Engineer: The target is an ABC transporter substrate-binding protein from Paenibacillus, possibly one domain of it: MEFPEKSESAVARYKEKIADAKEKLSQATKGETVAVIRLNVGDNSMALFGIKNRYTGNIYRDMGLTPHPFARDMTDYHAIISKEKLPELDADHIIIFPSNGSWSAEENKEAEQLLDSPLWKSLPAVQKGQVYKAERTHWQSGAIPANMKKIDDLLQWFVK

The starting design is a 64-residue minibinder: QPYRPDFGRDEIFPDERDVFKEFLKDKLGITDPTAFLNSLDDDTFFKYFYLYNFGLGEEDLNAL

Computed backbone of the complex, before any changes:
Amino acid sequence: MEFPEKSESAVARYKEKIADAKEKLSQATKGETVAVIRLNVGDNSMALFGIKNRYTGNIYRDMGLTPHPFARDMTDYHAIISKEKLPELDADHIIIFPSNGSWSAEENKEAEQLLDSPLWKSLPAVQKGQVYKAERTHWQSGAIPANMKKIDDLLQWFVK
Amino acid sequence: QPYRPDFGRDEIFPDERDVFKEFLKDKLGITDPTAFLNSLDDDTFFKYFYLYNFGLGEEDLNAL
Repeated sequence: MEFPEKSESAVARYKEKIADAKEKLSQATKGETVAVIRLNVGDNSMALFGIKNRYTGNIYRDMGLTPHPFARDMTDYHAIISKEKLPELDADHIIIFPSNGSWSAEENKEAEQLLDSPLWKSLPAVQKGQVYKAERTHWQSGAIPANMKKIDDLLQWFVK
Repeated sequence: QPYRPDFGRDEIFPDERDVFKEFLKDKLGITDPTAFLNSLDDDTFFKYFYLYNFGLGEEDLNAL
């Protein structure tokens, strides 16, 4: 009947990891904006994640990162970015993960051509080399172990 | 934060349902996760979702 003890231990480890990371990430980014994008395989579109979701909202709420205004103001958990809106996504940093498999998977090759387009290359984050390729398996999950791996990614990308 | 659902299974976003199914297959050995989940009542469904959310194993299921 003490099932809660294991879950409480997991939460405690996660909270400890957040507390350590939040100060470092806030100091490293200094209010620069971060957008999280999914590259959708199949229809070759991009979705921006908002802040009202259990996958990526916590990087802003709990981990000290600043959302781009489009994400900050979004009511849904994510939304497709139109070609007309993409040039306005002037985040300082972009985290991107594919909707299917890993970045090495063959089915992602066509969708990855969007990352070679002049429109994509015009974005400030791209021009600054501040685009981070993330893996779907933990970035599209709100589970505690996945969130701990996201913290590892963020520390690696942002904290020297 | 600790998972505590106040919603039905249909309110779990499709994107995360795929990752949940991967957990069932890879960690719990459930070869057809879609059929498995469709066979469950809501109470049992959320016991498995709890395992996924906290990174727990099949041995912990019996305590739920």

Where does it sit?

Analyst: Its first helix meets target R38, R54, Y55, Y77, R136 and the loop from Q140 to A143. Its third helix and tail lie against the target helices bearing F3, K6, S7, V11 and I144. All structures and binding effects here are computed, not measured.

Engineer: The first trial is A63I, in the binder's fourth helix, where alanine touches target F3. What happens?

Analyst: The substitution is predicted to be harmless, with no clear gain. Isoleucine touches the same ring, so the extra bulk seems to add little. The starting design remains the running best.

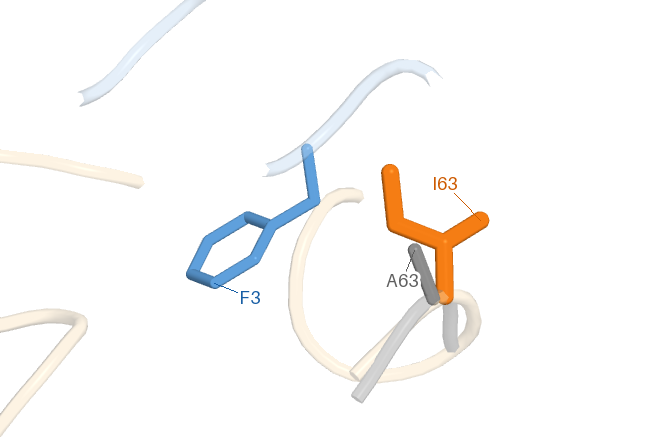
A63I beside target F3, with the old side chain gray, the new one orange and target residues blue. Here and below, any dashes link polar atoms that lie close in one sampled model; the discussion ignores those that don't recur across predictions.

Engineer: What about D15F with F49I? Binder D15 forms a salt bridge with target R38, hydrogen-bonds to Y77 and Q140, and touches Y55. Binder F49 grazes target R54.

Analyst: This is a far poorer predicted binder, with no reliable placement on the target. Phenylalanine cannot replace the aspartate's polar bonds, a plausible cause, though F49I may contribute. Neither is kept.

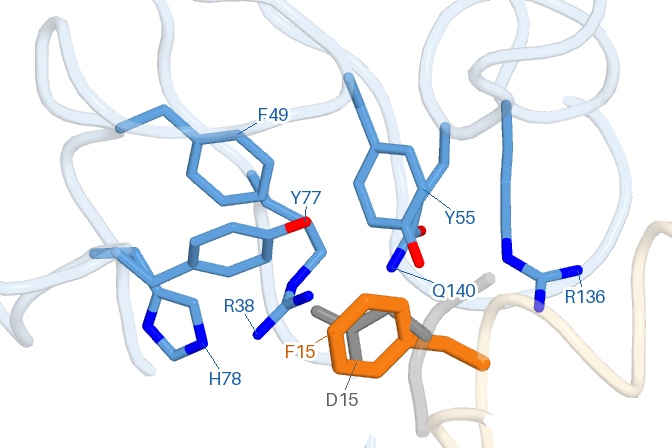
D15F among target R38, Y55, Y77, H78 and Q140.

Engineer: Next come P14F and N53E. Binder P14, in the first helix, brushes target Y77. Binder N53, in the third, hydrogen-bonds to target R54 and, backbone to backbone, to I144.

Analyst: The result is expected to be a stronger binder and becomes the running best. E53 keeps the backbone bond and forms a salt bridge with R54, while F14 finds no lasting contact. The charge pairing is the likelier benefit, but this trial cannot separate them.

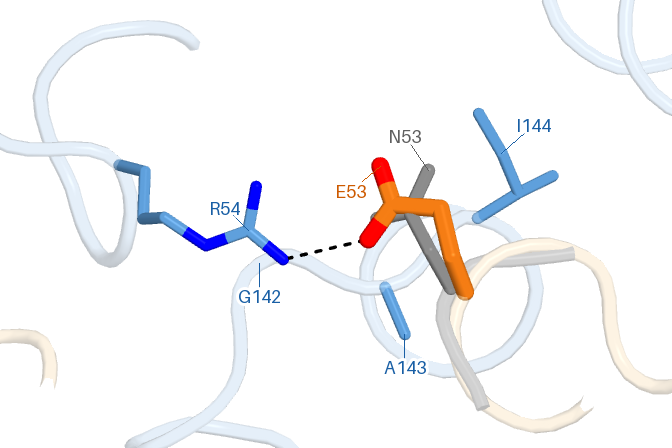
N53E near target R54 and I144.

Engineer: And F13D, in the loop before the first helix? In the running best, binder F13 has lost its steady contact with the target.

Analyst: It is predicted to be helpful and is carried forward. D13 rests against target Y55 and Y77 and hydrogen-bonds to Y77. A small acceptor probably suits these tyrosine hydroxyls better than a nonpolar ring does.

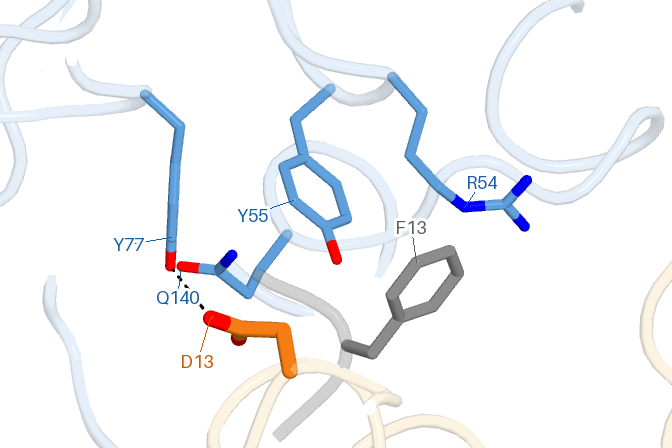
F13D beside target Y55 and Y77.

Engineer: How does Y52F fare? Binder Y52, in the third helix, hydrogen-bonds to target S141 and leans on A143.

Analyst: It is predicted to be very harmful and is dropped. The binder has no dependable pose. Only a hydroxyl is removed, which suggests that its bonding to this target loop is an anchor.

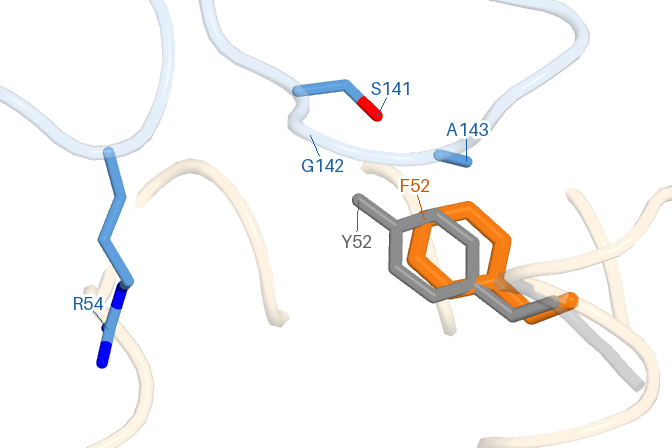
Y52F near target S141, G142 and A143.

Engineer: Then F54L, in the same helix. Binder F54 nestles against target S7, V11 and I144.

Analyst: Expect a much weaker binder, so F54 stays. Leucine reaches only S7, and binder V19 and Y50 lose contacts too, although D15 gains bonds to target R136. The ring probably spans the hydrophobic gap between the target helices as leucine cannot.

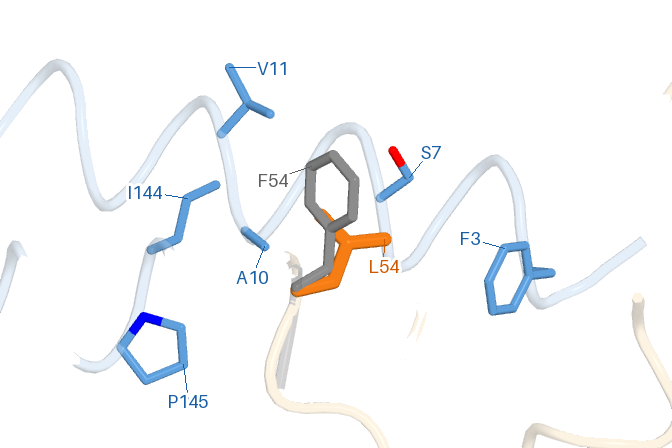
F54L among target S7, A10, V11 and I144.

Engineer: What does D13N do? Binder D13 touches both target tyrosines, Y55 and Y77, and hydrogen-bonds to the latter.

Analyst: It gives a far poorer predicted binder and is set aside. Asparagine still touches both rings but loses the hydrogen bond, and binder E16 loses its bond to Y55. Since the shapes are similar, the negative charge seems to matter.

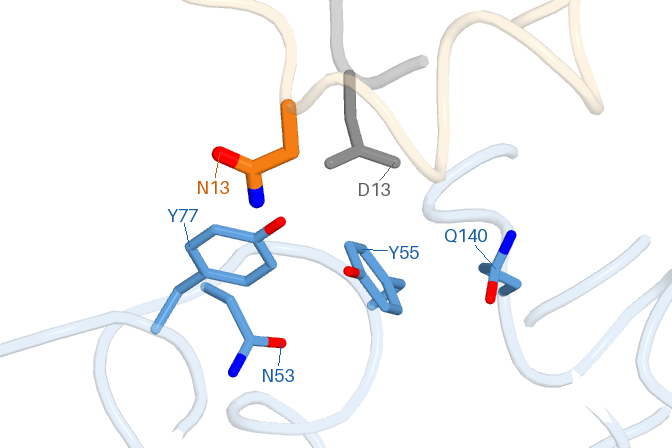
D13N beside target Y55 and Y77.

Engineer: Consider V19A with E53L. Binder V19, in the first helix, touches target Q140, while binder E53 pairs with R54 and bonds to the I144 backbone.

Analyst: Together they are predicted to be very harmful, and both are discarded. A19 touches target S141 instead. L53 retains the backbone bond but loses the salt bridge, and binder D13 turns from Y77 toward R54 and Y55. Losing the charge pair is a reasonable explanation, though V19A could share the blame.

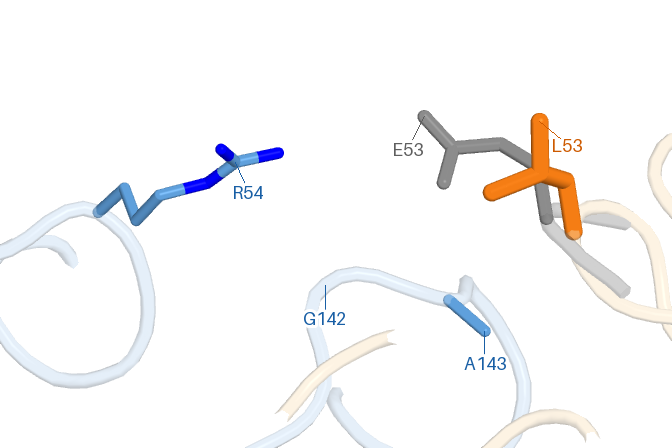
E53L near target R54, G142 and A143.

Engineer: Now E16T with Y52G. Binder E16, in the first helix, forms a salt bridge with target R54, hydrogen-bonds to Y55 and the G142 backbone, and touches S141. Binder Y52 meets S141 and A143.

Analyst: The variant is expected to be a much weaker binder and is not kept. Its placement is uncertain. Threonine is short and uncharged, and glycine removes the tyrosine side chain entirely, so either might be responsible.

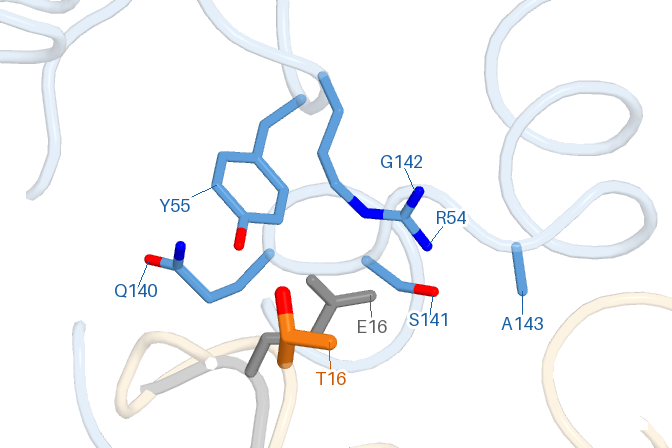
E16T near target R54, Y55 and G142, with the variant laid onto the earlier design's pose.

Engineer: What about E16R alone, replacing that same partner of target R54, Y55 and G142?

Analyst: The predicted harm is large, so E16 stays. No convincing complex emerges. Arginine would put positive charge beside R54, where a carboxylate appears to be needed.

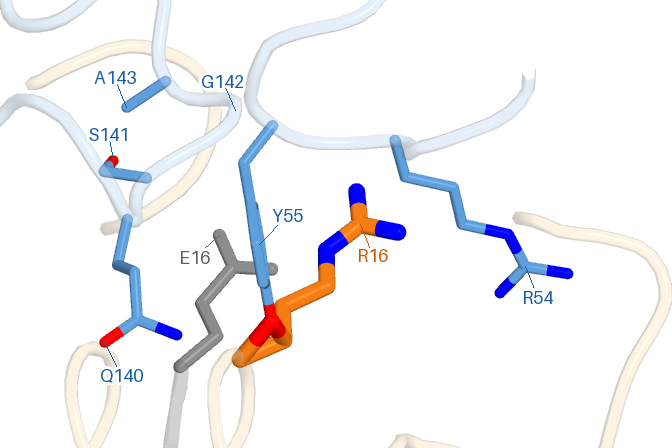
E16R near target R54, Y55, S141 and G142.

Engineer: The next trial is F14P, restoring the starting residue. Binder F14 has no lasting target contact.

Analyst: This is a better predicted binder and the new running best. P14 lies against target Y77. Binder D15 gains contact with Y77 and a hydrogen bond to H78, and D13 switches its bond from Y77 to Y55, though E16 loses its Y55 bond and S141 contact. Proline may steady the start of the helix. The result also points to N53E as the source of the earlier paired gain.

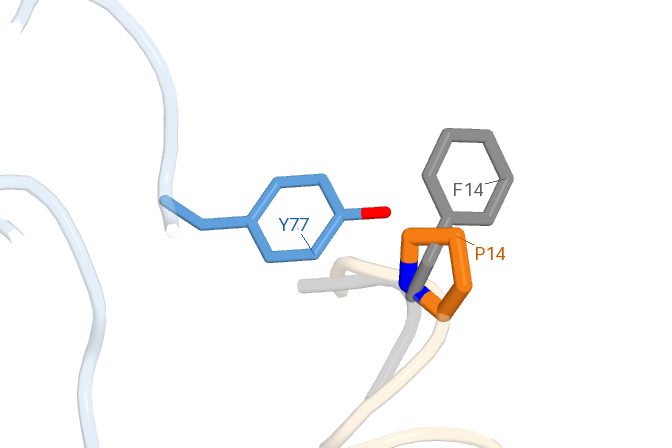
F14P beside target Y77, with the old binder laid onto the new pose.

Engineer: And E16Y? Binder E16 now touches target R54 and Y55, keeping its salt bridge and its bond to the G142 backbone.

Analyst: Tyrosine is predicted to be very harmful and is rejected. The pose becomes unreliable, probably because a bulky neutral ring cannot reproduce the glutamate's charge pairing.

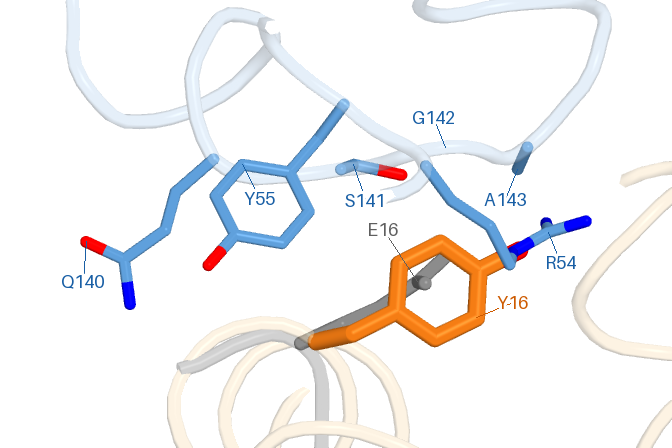
E16Y near target R54, Y55 and G142, with the variant laid onto the earlier design's pose.

Engineer: How about P14A with A63L? Binder P14 touches target Y77, and binder A63 touches target F3.

Analyst: The pair makes a much poorer predicted binder and is dropped. L63 still meets F3, but A14 leaves Y77, and binder D15 loses its Y77 and H78 contacts. Since isoleucine is tolerated at 63, suspicion falls on the lost proline, without proof.

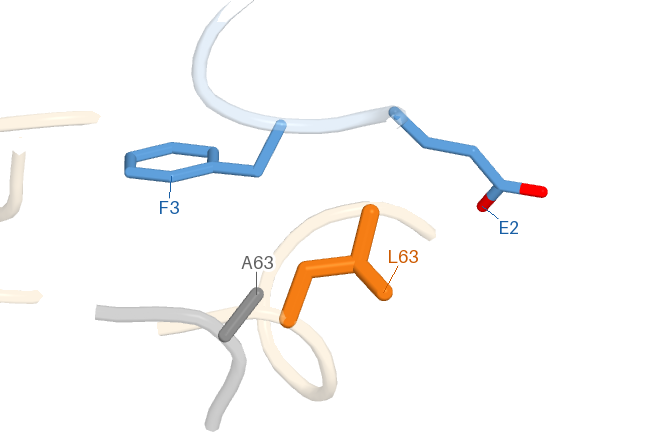
A63L beside target E2 and F3.

Engineer: Take E58I, in the fourth helix. Binder E58 makes no steady target contact.

Analyst: Predicted binding is about unchanged, and the running best stands. Isoleucine also stays clear of the target. Binder D60 and A63 lose contact with target F3, apparently at little cost.

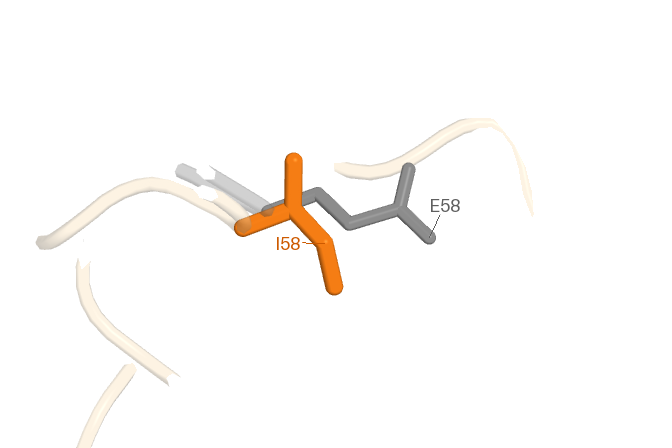
E58I, with no target residue close enough to be drawn.

Engineer: What of P5F, in the opening loop? Binder P5 likewise has no steady target contact.

Analyst: It is expected to be a stronger binder and becomes the running best. F5 itself holds no target contact, but binder Y3 now meets target V11, and binder E53 settles against I144. The loop may rearrange, though the contacts do not establish the cause.

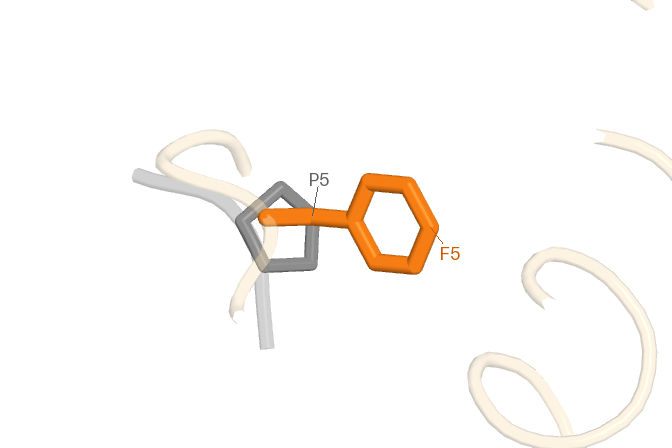
P5F, with no target residue close enough to be drawn.

Engineer: And E16K with F49L? Binder E16 engages target R54, Y55 and G142, and binder F49 now rests against target R54.

Analyst: They are predicted to be very harmful, and neither is kept. No trustworthy pose results. Lysine reverses the charge facing R54, in line with the other replacements of E16, but the effect of F49L is not isolated.

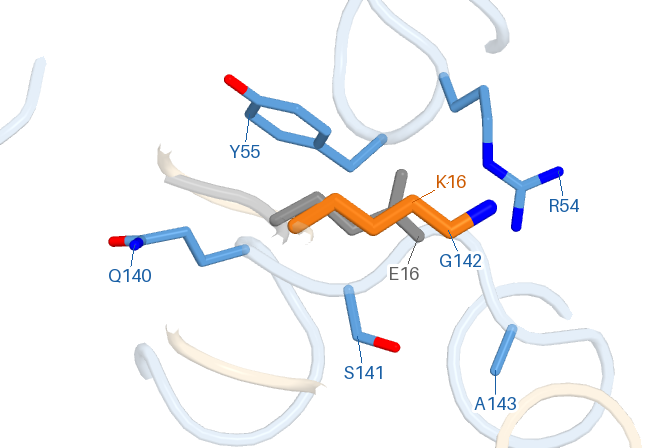
E16K near target R54, Y55 and G142, with the variant laid onto the earlier design's pose.

Engineer: Which design is best overall?

Analyst: The one carrying P5F, F13D and N53E, with P14 restored. It is a far better predicted binder than the start, with a confidently modelled interface: QPYRFDFGRDEIDPDERDVFKEFLKDKLGITDPTAFLNSLDDDTFFKYFYLYEFGLGEEDLNAL

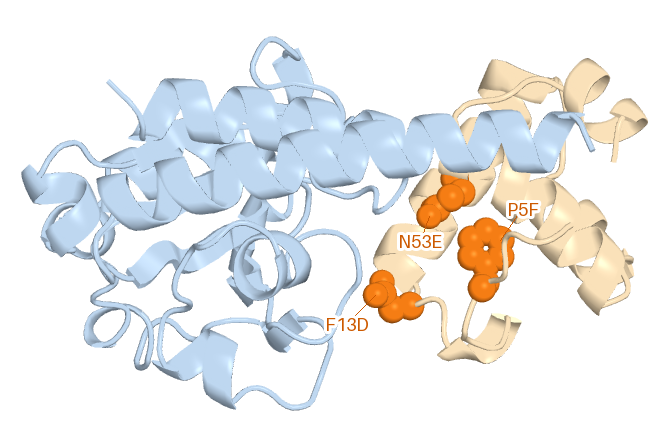
The final complex, with the target pale blue, the binder pale orange and side chains that differ from the start as orange spheres.

Engineer: So what does this target want from a binder?

Analyst: The predictions favor acidic side chains facing its arginines and tyrosines: binder D13 at target Y55 and Y77, and E16 and E53 at R54. Binder D15 at target R38 also looks important, though it is only changed in a pair. They favor tyrosine at binder 52 for the target's S141 loop, phenylalanine at 54 against V11 and I144, and proline at 14 beside Y77. Phenylalanine at 5 seems to help indirectly, while 58 and 63 tolerate isoleucine without gain.

They argue against neutralizing those acids, placing positive charge beside target R54, removing the hydroxyl of binder Y52 or shrinking binder F54.